The target was thiopurine S-methyltransferase from Azotobacter vinelandii.

Target sequence: MHEDFWQARWARDEIGFHQAQVNPYLSRHWPTLGLAPGSRVLVPLCGKSLDLAWLAGQGFAVLGVELAEKAVRDFFDEQRLIPQVDSQGVFRVYRVGSLEIRCGDFFALSAADVADCRGLYDRAALIALPTEMRERYAAHLSAILPSGCRGLLVCLDYDQTRMGGPPFAVDDHEVRRLLGTDWQVRLLEAPDVLRENWKFLQRGLDRLEERVYRLERR

Starting binder sequence: MSELARGLEEFFERLRRIAAARGPSGDEFVFNFTVAAVWSLAAQNPRPDEEEAEELRRVFRREMKRLFPDREGIEEKADEIFDFDFLN

Co-folded model of the target and the binder:
């Protein structure tokens, strides 16, 4: 009854204690991916994001990967949960219900580890990485995730000459260069959010787009 | 020292081990990986008060100087990463 556990917590409003919010692009677009109930979903560099709990509460089997053990412990502490802790290869693995977070280096994740993943959620992962690392990250995702995997990717686009990142500008050309060979890439929305981002304004930017993509692994 | 600052120190210990294990990929790759990882961690945390933010910047500067003693621009990165108006 693992999926029932997280679904029940969302129904009782036990997720997020005050003003915690799920990313609005996730809640808006994830349902449109058409993933079967119970599908396993990879969330790279997940931190302690409430998005993990949201996905689990929607009935998905969530596989988070996060290097910082403090972030993983904080996630469970903030949910007031005591995870089962095990080891699997070089990862320390934390589990409650259908939610699993593997604490370790994302690049150590193998195709065998994610052979059953049908979903991908990338927010704050790709845009954290400079060009060389972004290439390795995208190549690794493509190498390990199975054909037919569907995903949601959230990027930023802005004049990179005005600010060096992170977060980095990852425009449409870059997304397609990194992923277009192995993934079908479709832009869902690209609102200009500059007015909500004071520090970007201070850097002299006149545009800041949050770009949201649907991905499907070929 | 705050719990977040202590967590950042622990995080740097792990980053140092990962950097060592990656072989001769060069300091630029390790530097950028480190900055990306720290930013991602910061983006996932609630906004600290000014005192905590300054402590985080201090830890970042110290650990980055230990890892990259000849690198310029660490101060600017510390300000960019830990200006939490930007992250939330």
């Amino acid at each position: 009854m693992h999926e029932d556990f997280w679904q029940a917590r969302w129904a009782r409003d036990e997720i997020g204690f005050h003003q915690a919010q799920v990313n609005p692009y996730l809640s808006r677009h994830w349902p449109t991916l058409g993933l079967a109930p119970g599908s396993r979903v990879l969330v790279p560099l997940c931190g302690k994001s409430l998005d993990l709990a949201w996905l689990a509460g929607q009935g998905f089997a969530v596989l988070g990967v996060e290097l910082a053990e403090k972030a993983v412990r904080d996630f469970f502490d903030e949910q007031r949960l005591i995870p089962q802790v095990d080891s699997q290869g070089v990862f320390r693995v934390y589990r409650v219900g259908s939610l699993e977070i593997r604490c370790g280096d994302f690049f150590a994740l193998s195709a065998a580890d994610v052979a059953d993943c049908r979903g991908l959620y990338d927010r704050a992962a790709l845009i954290a990485l400079p060009t060389e690392m972004r290439e390795r990250y995208a190549a690794h995702l493509s190498a390990i995730l199975p054909s037919g995997c569907r995903g949601l990717l959230v990027c930023l686009d802005y004049d990179q000459t005005r600010m060096g990142g992170p977060p980095f500008a990852v425009d449409d050309h870059e997304v397609r260069r990194l992923l277009g060979t192995d993934w079908q890439v479709r832009l869902l929305e690209a609102p200009d959010v500059l007015r909500e981002n004071w520090k970007f304004l201070q850097r002299g930017l006149d545009r800041l787009e949050e770009r949201v993509y649907r991905l499907e692994r070929r | 020292m705050s719990e977040l600052a202590r967590g950042l120190e622990e995080f740097f210990e792990r980053l140092r081990r990962i950097a060592a294990a990656r072989g001769p990929s060069g300091d630029e790759f390790v530097f950028n990986f480190t900055v990306a990882a720290v930013w991602s961690l910061a983006a996932q945390n609630p906004r600290p008060d000014e005192e905590e933010a300054e402590e985080l910047r201090r830890v970042f500067r110290r650990e980055m100087k230990r890892l990259f003693p000849d690198r310029e621009g660490i101060e600017e990165k510390a300000d960019e990463i830990f200006d939490f108006d930007f992250l939330n």

All structures and effects reported here were computed rather than measured in experiments.

The first binder mutant, Glu3Trp/Asp83Tyr/Phe86Glu, ranked lower than the starting design, which served as the baseline. The changes lay in helices 1 and 4, but neither design could be placed reliably on the target, so no contacts explained the result.

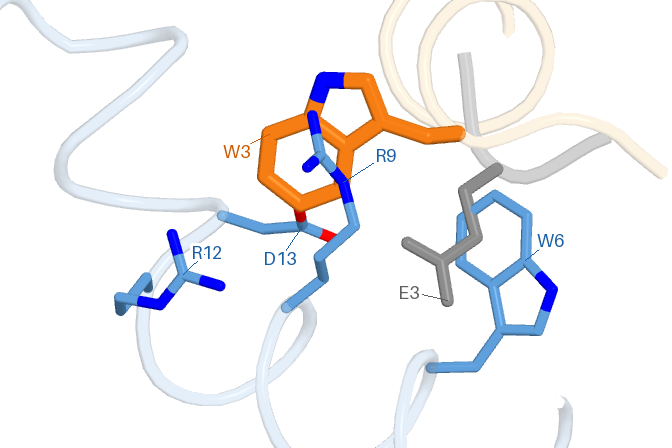
Glu3Trp is shown near target Trp6, Arg9 and Arg12, with the old binder laid onto the new pose, the old side chain in gray, the new one in orange and target residues in blue. Dashes in these pictures mark polar contacts in a single prediction; a bond that most other predictions lack is treated as absent in the text.

For Trp39Phe/Pro46Arg, predicted binding was weaker. This mutant paired a smaller aromatic ring in helix 2 with a positive charge in place of a loop proline, and its position on the target was uncertain.

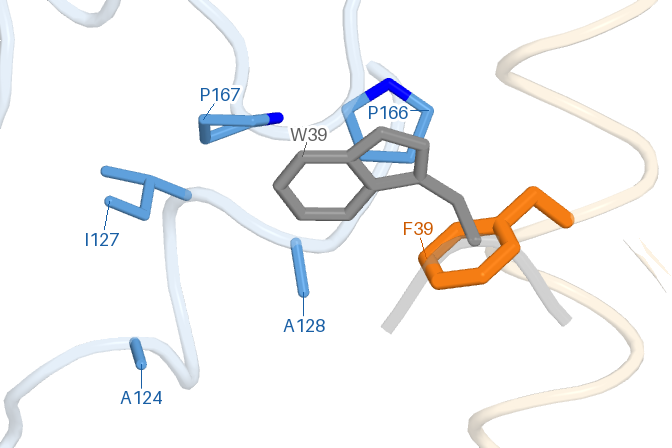
Trp39Phe is shown with target Ala128, Pro166 and Pro167.

Arg14Lys/Asn32Tyr/Trp39Tyr came out behind in the prediction. It conserved a positive charge in helix 1 and put two tyrosines in helix 2, without yielding a well-defined complex.

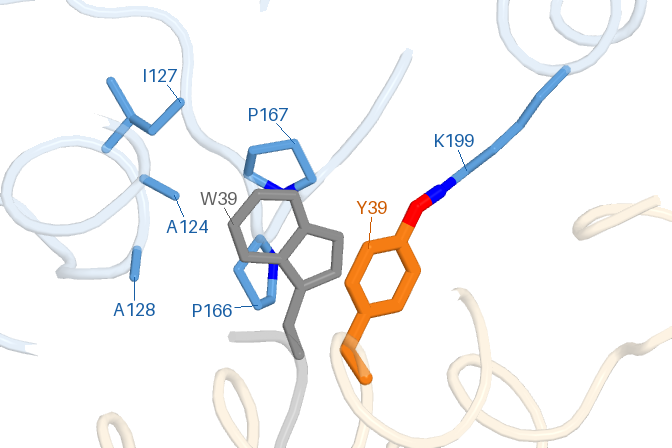
Trp39Tyr appears alongside target Ala128, Pro166, Pro167 and Lys199.

Arg14Lys/Trp39Tyr/Gln44Glu, which added an acid at the end of helix 2, also ranked lower than the baseline. With no trustworthy contacts, the loss could not be traced to any one change.

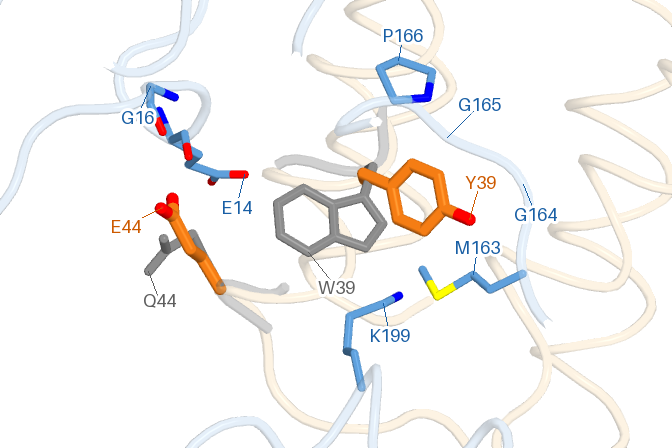
Trp39Tyr and Gln44Glu are drawn with target Met163, Gly165 and Pro166, the old binder laid onto the new pose.

Glu10Trp/Glu76Ile left predicted affinity about the same. Hydrophobic side chains replaced acids in helices 1 and 4, and the binding mode remained unresolved.

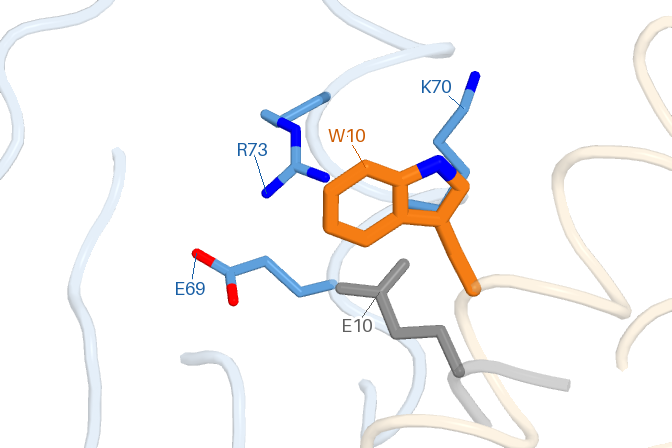
Glu10Trp is shown with target Glu69, Lys70 and Arg73.

Arg14Lys alone ranked about level with the baseline. The exchange preserved a long, basic side chain in helix 1 and did not settle the binder's placement.

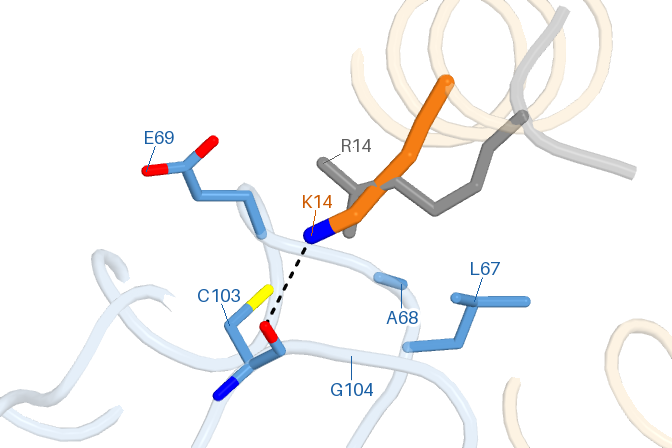
Arg14Lys appears with target Leu67, Glu69 and Cys103.

With Trp39Tyr/Gln44Ile/Asp85Tyr, predicted binding was essentially unchanged. These changes in helices 2 and 4 gave no interpretable interface, and the starting design remained the baseline.

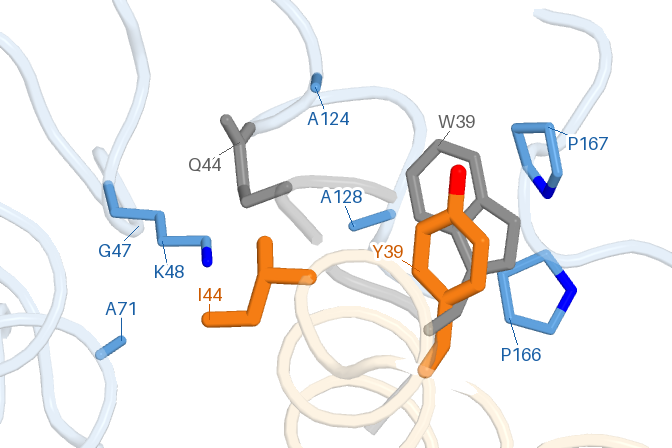
Trp39Tyr and Gln44Ile are shown with target Gly47, Lys48, Ala128 and Pro166.

Arg14Ser/Phe33Tyr/Asn45Ser ranked far higher and became the baseline. The binder now took up a defined position, with Tyr33 of helix 2 lying against target Leu67, Asp105, Phe107 and Met133. Tyr33 also formed hydrogen bonds to target Asp105 and the backbone of Phe106, which a phenylalanine side chain could not have made. A ring tipped with a hydroxyl plausibly suited this partly hydrophobic, partly polar site. Binder Ser14 had no consistent partner and the loop residue Ser45 only grazed target Lys48, but this mutant did not separate the three contributions.

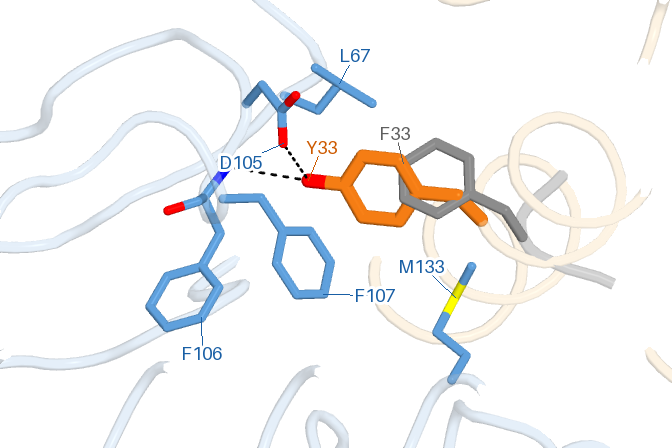
Phe33Tyr is drawn among target Leu67, Asp105, Phe106, Phe107 and Met133.

For Ser14Arg/Ser45Asn, predicted affinity was far lower, so Tyr33 alone was not enough to sustain the gain. Unlike the serine, binder Arg14 reached target Leu67 and Cys103 and formed a salt bridge with Glu69, while binder residue 45 still only brushed target Lys48. The binder shifted, however, and its Phe11 and Ile18 lost their packing against target Ala68 and Leu67. Like charges also drew close, with binder Glu3 near target Glu78 and binder Arg6 near target Lys70. These costs may have outweighed the new contacts, and both serines stayed in the baseline.

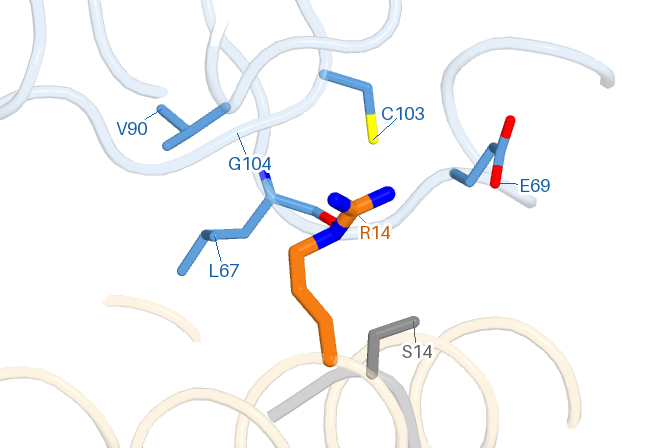
Ser14Arg is shown with target Leu67, Glu69 and Cys103.

Phe29Ser/Ser40Arg/Leu87Gly came out ahead in the prediction and was carried forward. In helix 2, Ser29 gave up the phenylalanine's contacts with target Phe107 and Met133. Arg40 behaved much as the serine had, resting on target Leu45 and hydrogen bonding to the backbones of Leu45 and Ala124. In the binder's tail, Gly87 lost the leucine's contact with target Leu156. These local effects did not explain the gain. It may have come from an accompanying shift, which brought binder Phe11 and Ser14 against target Lys70 and Ala68 and let binder Gln44 hydrogen bond to the backbone of target Cys46.

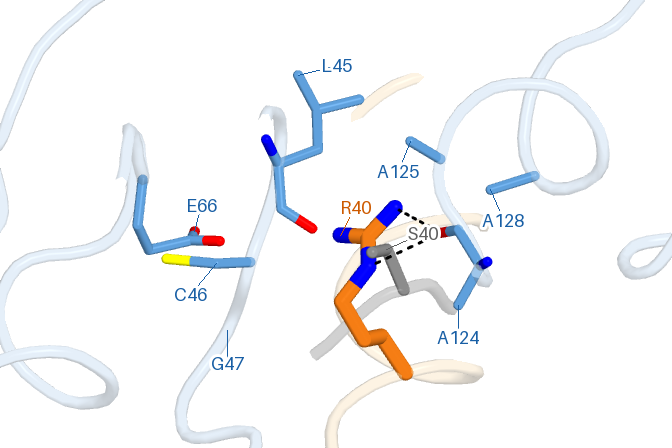
Ser40Arg appears with target Leu45, Cys46, Ala124 and Ala128.

With Phe11Leu/Arg40Leu, predicted binding was slightly stronger, and this mutant became the baseline. In helix 1, Leu11 contacted target Leu67 and Ala68, whereas the phenylalanine had met Ala68 and Lys70. Binder Leu40 lacked the arginine's hydrogen bonds but touched target Ala128 as well as Leu45, suggesting that nonpolar packing could stand in for them. The binder moved again, setting its Leu4 against target Lys70 and switching the salt bridge of its Glu10 from target Lys70 to Arg73, near the like-charged Glu69.

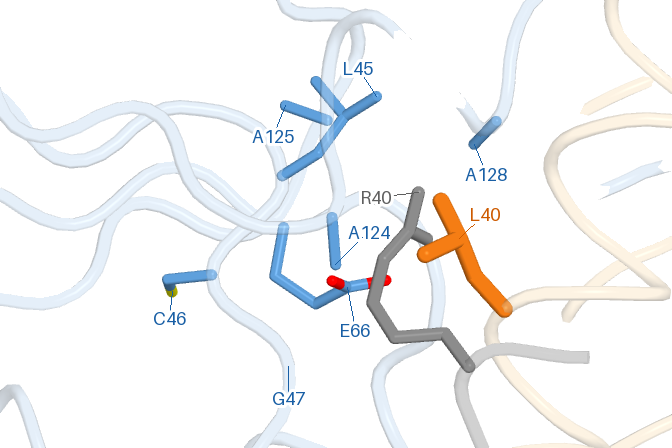
Arg40Leu is shown with target Leu45, Ala124 and Ala128.

Trp39Phe/Gln44Asp ranked slightly higher, and both changes were kept. Binder Phe39 covered target Ala128, Pro166 and Pro167 as the tryptophan had, though without the hydrogen bond to the Pro166 backbone. Binder Asp44 retained packing and backbone hydrogen bonding with target Lys48 but no longer lay against Gly47. A negative charge near that lysine may have helped, although no salt bridge was seen. Contacts were also lost elsewhere, so the cause of the small gain remained unclear.

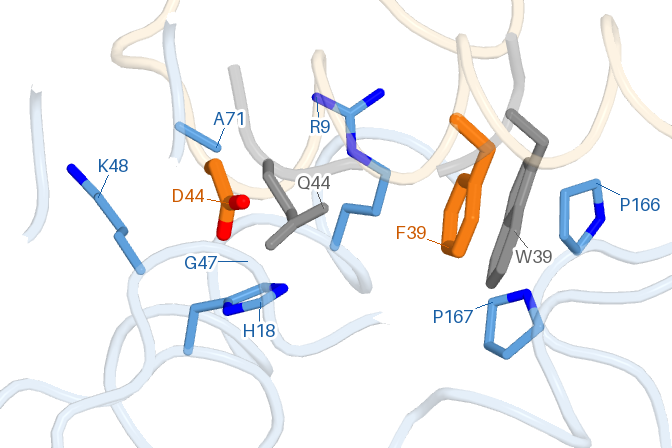
Trp39Phe and Gln44Asp are drawn with target Gly47, Lys48, Pro166 and Pro167.

Pro46Glu/Asp85Tyr lowered predicted affinity and was not retained. Neither original residue had engaged the target consistently. Binder Glu46 made only glancing contact with target Gln19, while Tyr85 in helix 4 formed backbone hydrogen bonds with target Arg9 and Arg12 and leaned on Pro166. Binder Phe84 lost its own contact with that proline, so the new ring may have displaced a useful neighbor. Removing the loop's rigid proline could also have carried a cost.

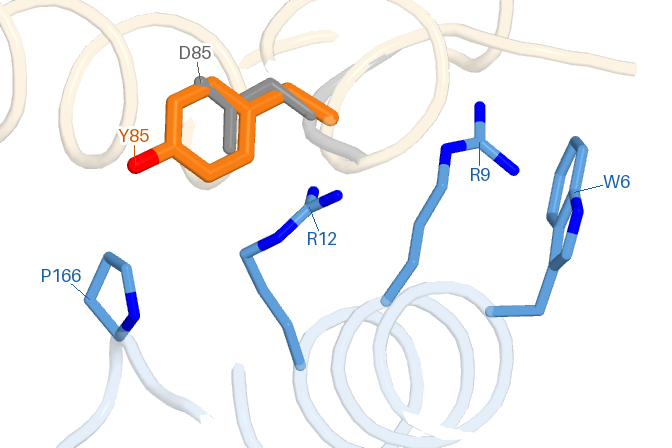
Asp85Tyr is shown with target Trp6, Arg9, Arg12 and Pro166.

Asp85Glu made no appreciable difference to the ranking, and the baseline stood. The longer side chain kept the charge and only just reached target Pro166, consistent with a position at the edge of the interface.

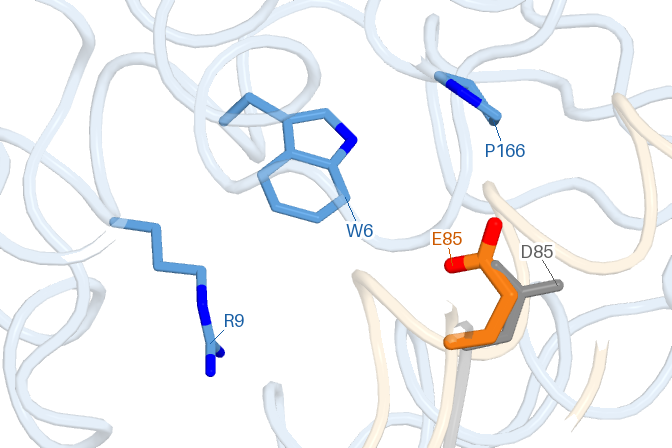
Asp85Glu appears with target Trp6, Arg9 and Pro166.

Ser14Arg on its own came out slightly ahead in the prediction and joined the baseline. The serine had touched only target Leu67, whereas the arginine added a salt bridge to Glu69, packing against Cys103 and a hydrogen bond to the Cys103 backbone. Binder Arg22 also regained a salt bridge with target Asp105, and binder Tyr33 its bond to the target Phe106 backbone. This result pointed to Asn45 as the likelier cause of the large loss with Ser14Arg/Ser45Asn, although the rest of the binder had changed in between.

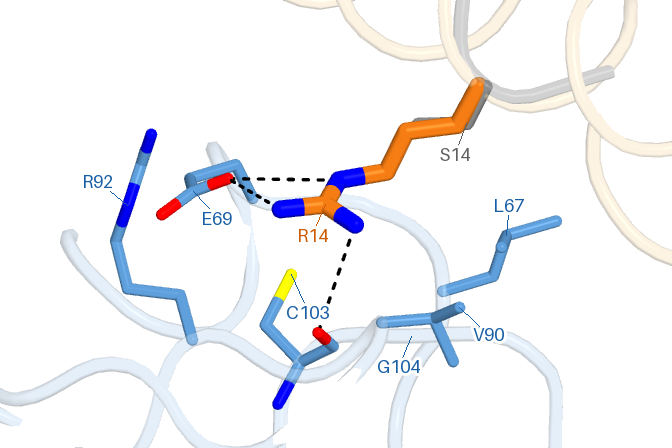
Ser14Arg is drawn with target Leu67, Glu69, Arg92 and Cys103.

For Phe39Tyr, predicted binding was about the same, and phenylalanine was retained. Both rings sat against target Ala128, Pro166 and Pro167. The added hydroxyl found no hydrogen-bonding partner on the target, in contrast to that of binder Tyr33.

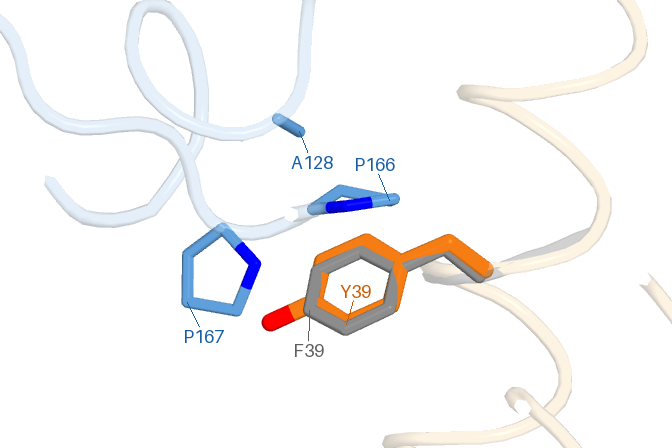
Phe39Tyr is shown with target Ala128, Pro166 and Pro167.

Phe39Trp/Asp44Thr ranked far lower than the baseline. Binder Trp39 kept the ring contacts and restored the hydrogen bond to the target Pro166 backbone. Binder Thr44 made backbone hydrogen bonds with target His18 and Lys48 but lost the aspartate's packing on Lys48 and its bond to that residue's backbone. Binder Ala36, Leu41 and Phe84 also parted from target Leu129, Lys70 and Gly165, respectively. Because the earlier mutant that removed Trp39 had gained only slightly, Thr44 seemed the likelier cause, perhaps through its lack of charge or a branched side chain ill suited to the helix end. It was not tested alone.

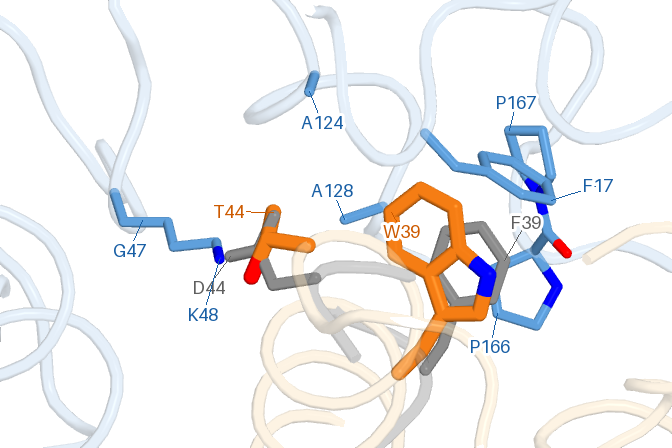
Phe39Trp and Asp44Thr appear with target Gly47, Lys48, Ala128 and Pro166.

The best design overall was the baseline established by the single Ser14Arg change. It ranked far higher than the start, had a confidently predicted interface, and differed from the start by Phe11Leu/Phe29Ser/Phe33Tyr/Trp39Phe/Ser40Leu/Gln44Asp/Asn45Ser/Leu87Gly.

Final binder sequence: MSELARGLEELFERLRRIAAARGPSGDESVFNYTVAAVFLLAADSPRPDEEEAEELRRVFRREMKRLFPDREGIEEKADEIFDFDFGN

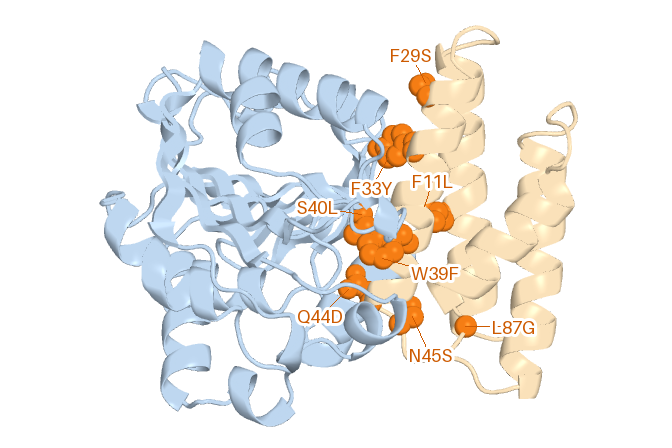
The whole final complex is shown with the target in pale blue, the binder in pale orange and the side chains that differ from the start as orange spheres.

Taken together, the predictions favored a binder that engaged this target mainly through helices 1 and 2. On helix 2, they favored tyrosine at position 33, packing among target Leu67, Phe107 and Met133 and hydrogen bonding to Asp105 and the Phe106 backbone. Phenylalanine or tyrosine served at binder position 39 over target Pro166 and Pro167, with binder Phe84 of helix 4 also covering Pro166. Leucine at 40 against target Leu45 and Ala128, and aspartate at 44 and serine at 45 beside target Lys48, belonged to the preferred combination, although none was tested singly. On helix 1, nonpolar residues at 11, 15 and 18 surrounded target Leu67, while binder Glu10, Arg14 and Arg22 paired with target Arg73, Glu69 and Asp105. The predictions argued against threonine at binder position 44, asparagine at 45 and replacement of Pro46, in each case on the evidence of combined changes. They also cautioned against judging a change by its new contacts alone, since several mutants that added some lost packing elsewhere and ranked lower.